The target was a bacterial GIY-YIG domain-containing protein, and the sequence used may represent a single domain of it. The site combined β-strand residues with neighbouring helices, presenting hydrophobic side chains among charged ones, most of them acidic.

Target sequence: MGAYVYILRCADGSLYVGSTRDLGPRIEQHQSGRGAAYTAKRLPVELAFSQEFECISDAWAMERKLHGWSRAKRQAVIDGRFDLLPGLSTRRSAKRSTPE

The binder was a nanobody (VHH) with this starting sequence: EVQLVESGGGLVQPGGSLRLSCAASGFSFRVYAMSWVRQAPGKGLEWVATIRAVNGTTYYVDSVKGRFTISRDNAKKSLYLQMNSLRAEDTAVYYCARVINFNPRNPSLNRYDHRGQGTLVTVSS

Predicted complex (target, then binder):
């Protein structure tokens, strides 16, 4: 069963990291103030980054890594440094190398 | 379940206008930034425009600034592209795309997980 790791950009510019099996509904939950205490105090939020994993355990491991990272590292991922995402091979995710 | 369906393409003379529409279903449209991307014959995909979910801020590739306007209607789950002053180089298949990585510093590096089948715009005398 698949899962997502995501980063939300909050109204104060801070970055919230989470994971979920169902990304859209989880973002809606955050926007309604029912997602987490942190984001509820910093609405509105917006999706800045997400990555799908085929295994939920990989998503949880990545979420823990992102939680330990500095804001600068989290921002670098949002800015396209997907090579900072160990275990997922930005080589395959480099479908972003794509369209142009 | 995620569906994006583009429409409004067609044949138009240089200097003309078209309005593209994209109907979204099967997901929480209002929480995603959305983009238009295009693919000219024999070329790769090019980012055209993005509109944010939160505040509706818009971003455009330089070649279309002042000519194209992206907009959305969250109640209708619809994305639009108004294209004015069309040029031959705007000829492409235009795709509506859901943004999963939004980079406000360089939206050309946005990542997408779904796009529609596209709608063809041909600008030709």
């Amino acid at each position: 069963m698949g899962a997502y790791v995501y980063i939300l950009r909050c109204a104060d510019g801070s970055l919230y990291v989470g994971s979920t099996r169902d990304l859209g509904p989880r973002i809606e939950q955050h926007q309604s103030g029912r997602g987490a205490a942190y984001t509820a105090k910093r609405l509105p939020v917006e999706l800045a980054f997400s990555q799908e994993f085929e295994c939920i355990s990989d998503a949880w491991a990545m979420e823990r890594k992102l939680h330990g990272w500095s804001r600068a590292k989290r921002q670098a991922v949002i800015d396209g440094r997907f090579d900072l995402l160990p275990g997922l091979s930005t080589r395959r995710s480099a479908k972003r190398s794509t369209p142009e | 379940e995620v569906q994006l369906v583009e429409s409004g393409g067609g044949l138009v003379q240089p200097g003309g206008s078209l309005r593209l529409s994209c109907a979204a279903s099967g997901f929480s449209f209002r929480v995603y930034a959305m983009s238009w991307v295009r693919q000219a014959p024999g070329k790769g995909l090019e980012w055209v425009a993005t509109i944010r979910a939160v505040n509706g801020t818009t971003y455009y590739v330089d070649s279309v600034k002042g000519r194209f306007t992206i907009s959305r209607d969250n109640a209708k789950k619809s994305l639009y592209l108004q294209m004015n002053s069309l040029r031959a180089e705007d000829t492409a298949v235009y795709y509506c795309a859901r943004v999963i990585n939004f980079n406000p510093r360089n939206p050309s590096l946005n990542r997408y997980d779904h796009r529609g089948q596209g709608t063809l715009v041909t600008v030709s005398s």

Residues are numbered sequentially along each chain, not by an antibody scheme. All structures and outcomes came from computational prediction, and nothing was measured in the lab. Each variant was made from, and compared with, the best design so far, called the template.

In the starting model, all three of the binder's complementarity-determining regions (CDRs) met the target. CDR1 lay against the helix carrying target Gly24, Ile27 and Glu28, CDR2 reached target Glu46, and CDR3 formed backbone hydrogen bonds with the strand carrying target Ala48 and Ser50.

## Tyr32Ala

Tyr32Ala, in CDR1, ranked far lower than the starting design. The tyrosine had rested against target Gly24 and Leu47, spanning a helix and a strand. With alanine, the binder could no longer be placed on the target with confidence. Trimming an aromatic ring to a methyl group probably left unfilled space between the proteins.

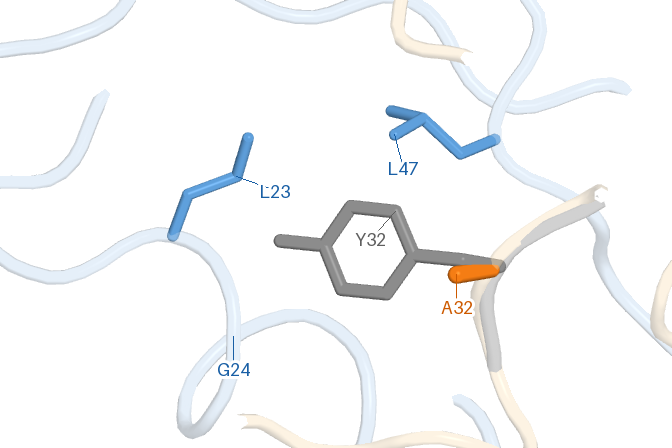
Tyr32Ala is shown with the old side chain in gray, the new one in orange, and target Leu23, Gly24 and Leu47 in blue. Here and below, any dashes link polar atoms that lie close in one sampled model; the text counts only contacts that most of the models share.

## Arg111Gln

In CDR3, Arg111Gln was predicted to weaken binding. The arginine had lain against target Phe82, and the variant gave no reliable binding geometry. Arginine's long chain and flat, charged tip make it a good partner for an aromatic ring, and the shorter, neutral glutamine may have been unable to take over that role.

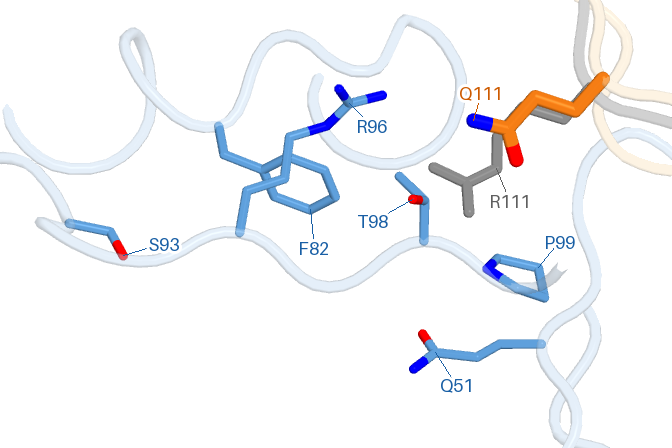
Arg111Gln appears with target residues including Gln51 and Phe82.

## Tyr32Phe

Tyr32Phe left predicted binding about the same, and the template kept its tyrosine. Phenylalanine touched target Gly24 and Leu47 just as tyrosine had. The two side chains differ only by a hydroxyl group, so this result, read alongside the alanine variant, suggested that the ring was the important part in this template.

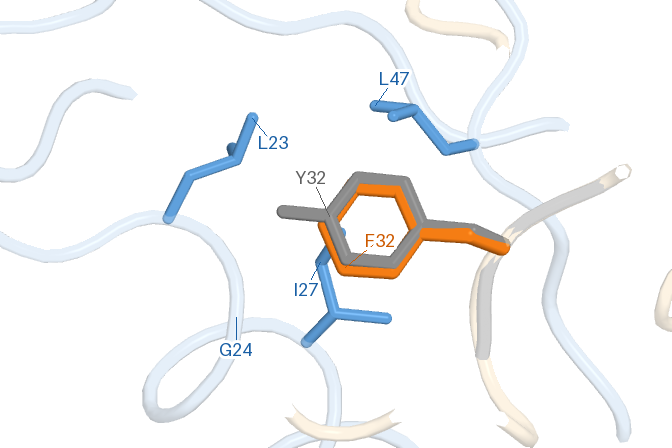
Tyr32Phe is drawn with target Leu23, Gly24, Ile27 and Leu47.

## Ile100Ser

With Ile100Ser in CDR3, the modelled interface improved, and this variant became the template. Serine kept the backbone-to-backbone hydrogen bond with target Ser50, although a further bond from the binder backbone to that residue disappeared. Next door, binder Asn101 gained a hydrogen bond to the backbone of target Val77. In CDR2, Arg52 was no longer close to the similarly charged target Arg9, while Val54 lost touch with target Pro44.

Serine added no contact of its own, so the benefit may have been indirect. Replacing a branched hydrophobic side chain with a polar one perhaps let the loop settle more comfortably along the strand.

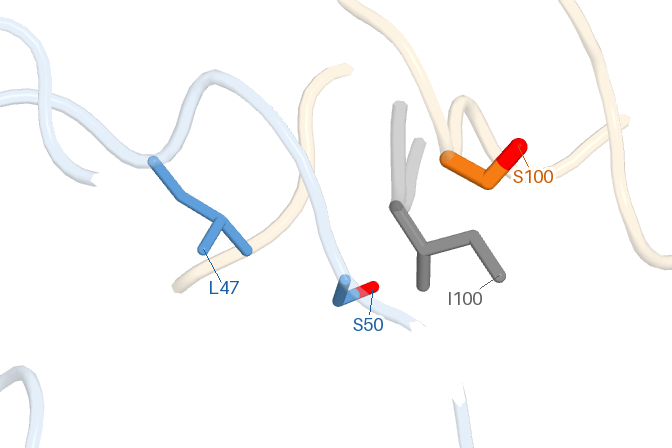
Ile100Ser is shown beside target Leu47 and Ser50.

## Arg52Leu

Arg52Leu, in CDR2, was computed to be highly unfavorable relative to the new template. The arginine had formed a salt bridge, a close pairing of opposite charges, with target Glu46. With leucine, no confident model of the complex emerged. Leucine offers a carboxylate neither a positive charge nor a side-chain hydrogen bond, so loss of that pairing was the likely cause.

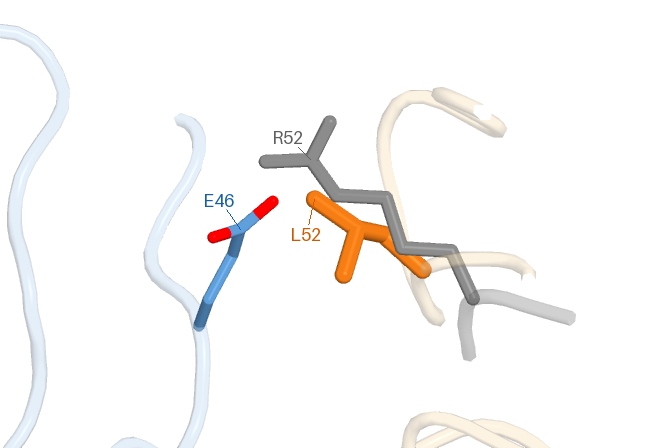
Arg52Leu is shown with target Glu46.

## Ser100Trp

Predicted binding was much weaker with Ser100Trp. Serine's backbone had bonded to that of target Ser50, whereas the tryptophan variant's position on the target was uncertain. Backbone pairing requires two chains to approach closely, and a large, rigid double ring may have obstructed that approach.

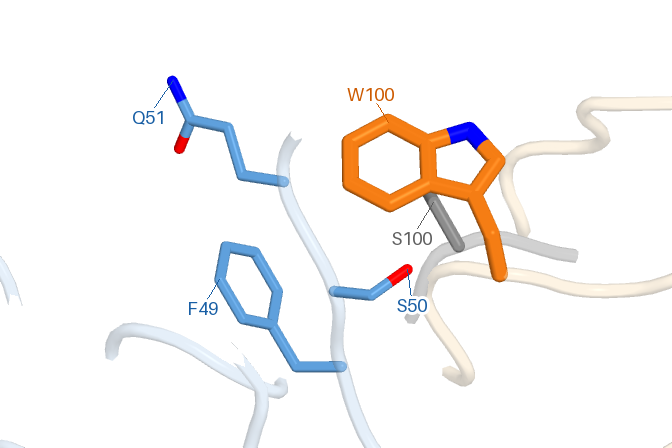
Ser100Trp appears alongside target Phe49, Ser50 and Gln51.

## Pro104Tyr

Further along CDR3, Pro104Tyr made the modelled interface deteriorate sharply. Proline had sat against target Arg9, and with tyrosine there was no dependable arrangement to inspect. Because its ring closes onto the backbone, proline restricts the shapes a loop can adopt. The change may therefore have cost both a compact contact and a useful constraint on CDR3.

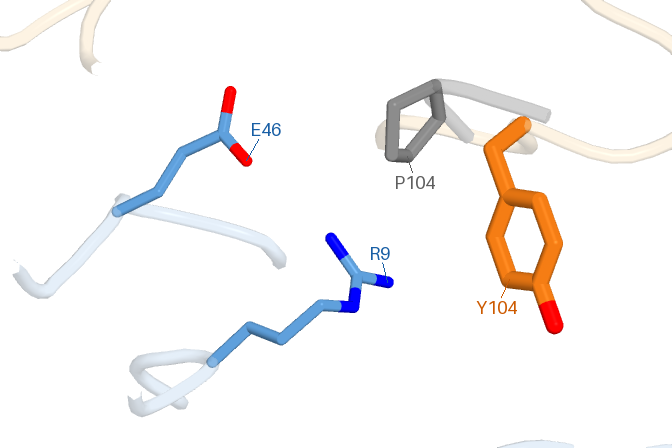
Pro104Tyr is drawn with target Arg9 and Glu46.

## Ser28Gln

The CDR1 change Ser28Gln ranked lower than the template. Serine had only grazed target Gly24 and Pro25, while the longer glutamine pressed against both and also reached target Glu28. Binder Val54 regained its contact with target Pro44. These added contacts did not explain the result, a reminder that more touching need not mean a better interface.

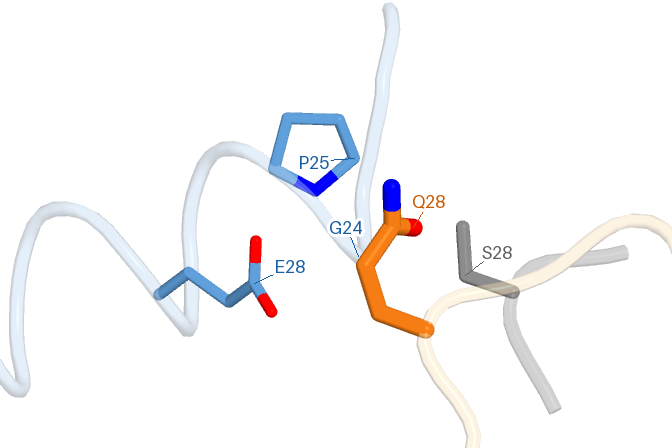
Ser28Gln is shown with target Gly24, Pro25 and Glu28.

## Arg30Asp

Arg30Asp, also in CDR1, was predicted to weaken binding greatly. Arginine had made a salt bridge with Glu28 on the target helix, and the variant could not be positioned reliably. Aspartate reversed the charge, presumably turning an attraction into a repulsion between two carboxylates.

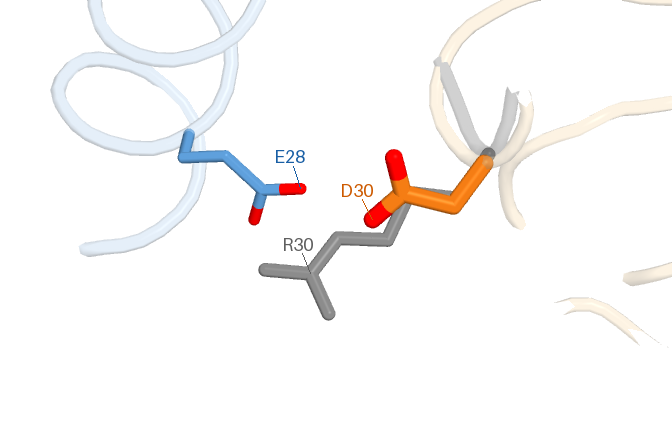
The Arg30Asp variant is laid onto the template's pose, with target Glu28 drawn.

## Arg30Trp

At the same position, Arg30Trp ranked far below the template. The charge that had paired with target Glu28 was gone, and the binding mode became uncertain. Since tryptophan is neutral, a large penalty evidently did not require charge repulsion. Losing the salt bridge while having to accommodate a bulky ring may have been enough.

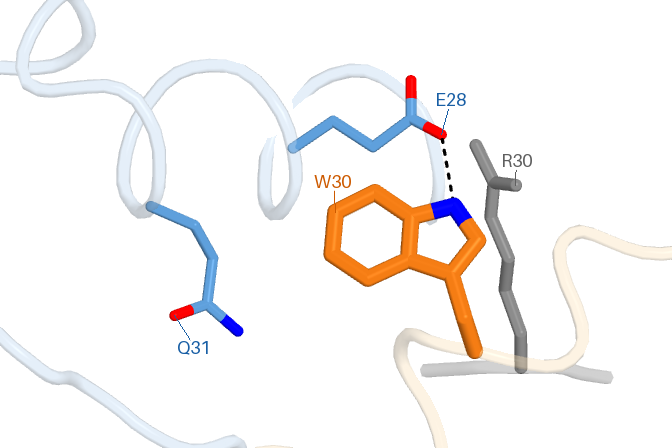
Arg30Trp appears with target Glu28 and Gln31.

## Pro104Glu

Pro104Glu was computed to be strongly unfavorable. Where proline had simply leaned on target Arg9, glutamate formed a salt bridge with it, but the binder shifted on the target. Binder Asn101 lost its hydrogen bonds to the backbone of target Val77 and Ile78, and binder Tyr32 lost a contact with target Leu23. In CDR2, Ala53 and Val54 picked up contacts with target Glu46 and Pro44, respectively, while Arg52 came back near the positive charge of target Arg9.

The new salt bridge apparently could not pay for the disturbance around it. As with tyrosine at this position, a plausible reading was that proline held the loop in a shape on which other contacts depended.

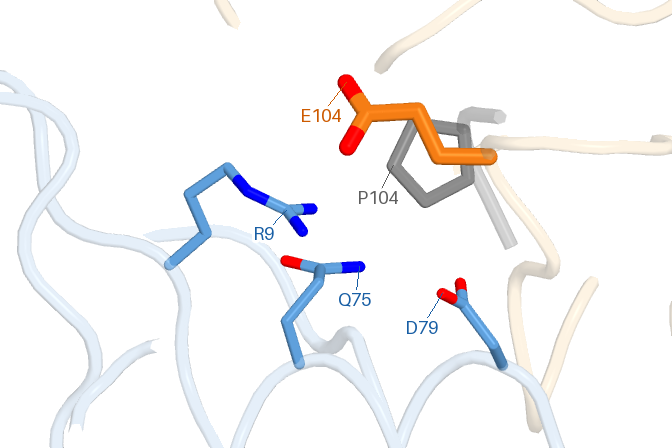
Pro104Glu is shown with the old binder laid onto the new pose, alongside target Arg9, Gln75 and Asp79.

## Arg52Tyr

With Arg52Tyr, predicted binding was far weaker. The template's salt bridge to target Glu46 was no longer possible, and the complex was not confidently modelled. Tyrosine can donate a hydrogen bond to a carboxylate, but a neutral hydroxyl on a rigid ring seemed a poor substitute for arginine's charge and flexible reach.

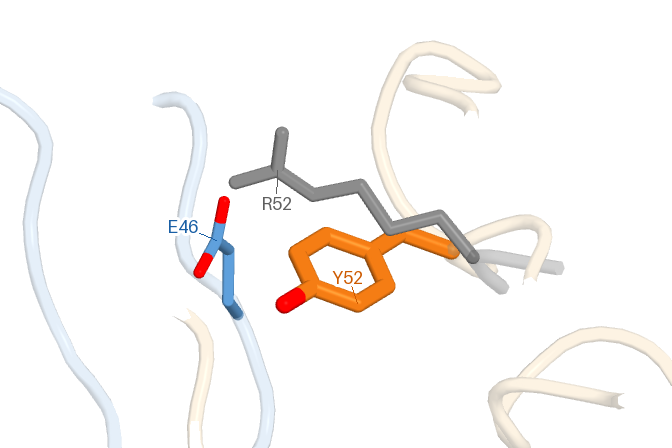
Arg52Tyr is drawn beside target Glu46.

## Arg52Gln

Arg52Gln ranked much lower than the template. In place of a complex with arginine paired to target Glu46, the prediction offered no trustworthy placement. Glutamine is flexible and polar, but shorter than arginine and uncharged, which suggested that polarity alone was insufficient here.

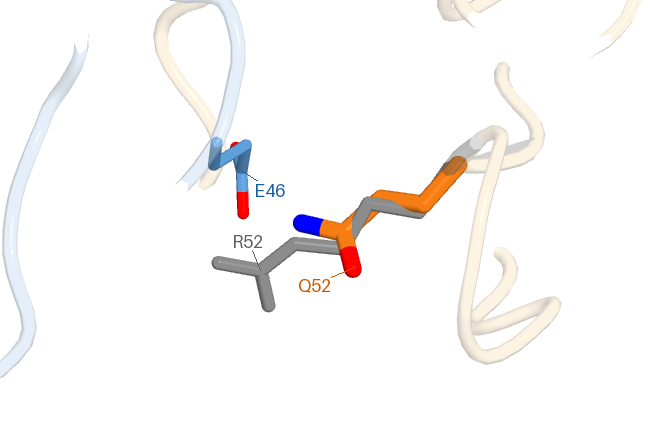
The Arg52Gln variant is superimposed on the template's pose, with target Glu46 shown.

## Arg30Ser

The modelled interface deteriorated with Arg30Ser. The binder still had a defined position, but the salt bridge with target Glu28 gave way to a glancing contact. The penalty was smaller than for aspartate or tryptophan. Together, these variants suggested that removing the salt bridge carried a cost, and that a negative charge or a bulky ring added to it.

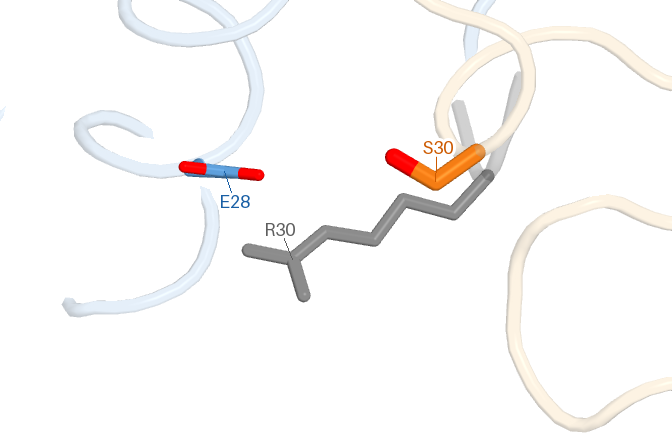
Arg30Ser is shown with target Glu28.

## Val31Thr

Val31Thr, in CDR1, was predicted to weaken binding severely. Valine had nestled against Gly24 and Ile27 on the target helix, and the threonine variant had no convincing placement. The two side chains have nearly the same shape, with a hydroxyl in threonine replacing one of valine's methyl groups. The likely problem was therefore polarity, since a hydroxyl on a hydrophobic patch gives up water without finding a new hydrogen-bond partner.

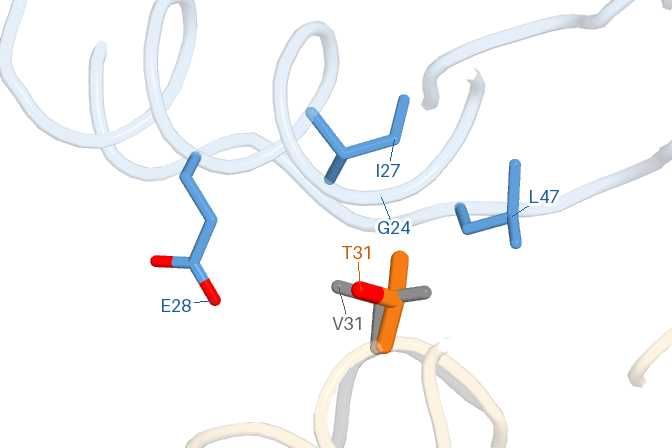
The Val31Thr variant is laid onto the template's pose, with target Gly24, Ile27, Glu28 and Leu47.

## Arg52His

Arg52His was computed to be very unfavorable. Once again, removing the arginine that paired with target Glu46 left the binder's position unresolved. Histidine is shorter and mostly uncharged at neutral pH. With leucine, tyrosine, glutamine and histidine all faring similarly, the simplest inference was that this position needed a positive charge with sufficient reach.

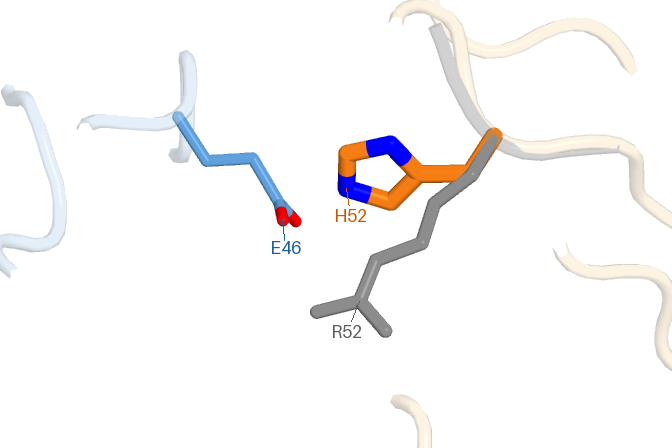
The Arg52His variant is overlaid on the template's pose, with target Glu46 drawn.

## Ser100Gln

Ser100Gln was predicted to strengthen binding greatly, and the variant became the template. Glutamine preserved serine's backbone pairing with target Ser50 and added hydrogen bonds from its side chain to the Ser50 backbone and to target Gln51. It also lay against target Phe49 and Phe82. Binder Asn101 exchanged its contact with target Phe49 for one with Phe82 and lost its bond to the target Val77 backbone, while binder Arg52 again approached target Arg9.

The gains apparently outweighed the lost bond and the nearby like charges. Glutamine probably suited this spot because its slender chain could fit against the aromatic rings while its amide reached polar partners, a combination that isoleucine, serine and tryptophan did not offer.

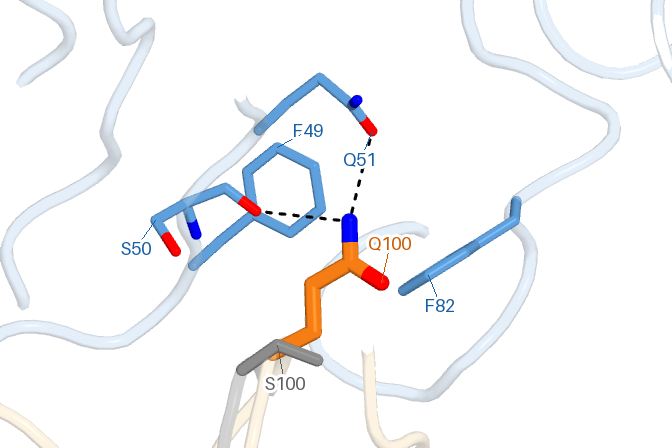
Ser100Gln is shown with target Phe49, Ser50, Gln51 and Phe82.

## The resulting design

The best design overall was the Ser100Gln variant. It differed from the start only by Ile100Gln, reached by way of serine, yet it ranked far higher, and its interface was predicted with confidence.

Final sequence: EVQLVESGGGLVQPGGSLRLSCAASGFSFRVYAMSWVRQAPGKGLEWVATIRAVNGTTYYVDSVKGRFTISRDNAKKSLYLQMNSLRAEDTAVYYCARVQNFNPRNPSLNRYDHRGQGTLVTVSS

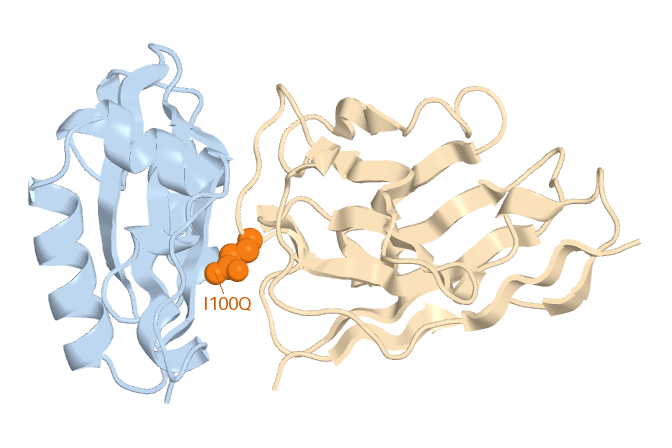
The whole final complex is shown with the target in pale blue, the binder in pale orange and the Ile100Gln side chain as orange spheres.

## What this target wants from a binder

In CDR3, the predictions favored backbone pairing of binder residues 100 and 102 with target Ser50 and Ala48. Position 100 did best with glutamine, which combined packing and hydrogen bonding. Binder Pro104 was preferred against target Arg9, and binder Arg111 against target Phe82. The final model also linked binder Asn101 and Asn103 to target Ile78 and Asp79, and binder Arg98 and His114 to target Glu52, although no variant tested those positions.

In CDR1, the predictions favored nonpolar Val31 against the target helix and an aromatic ring at position 32 beside target Leu47. Tyrosine and phenylalanine ranked alike in the starting design, though Tyr32 hydrogen-bonded to target Ser50 in the final one. Serine was preferred to glutamine at binder position 28. Arginines at binder positions 30 and 52 matched target Glu28 and Glu46, and every replacement tried ranked lower.

By these predictions, the changes to avoid in the binder were removing those arginines or Arg111, stripping the ring from position 32, making position 31 polar, placing a bulky ring at position 100, and giving up Pro104, even in exchange for a new salt bridge.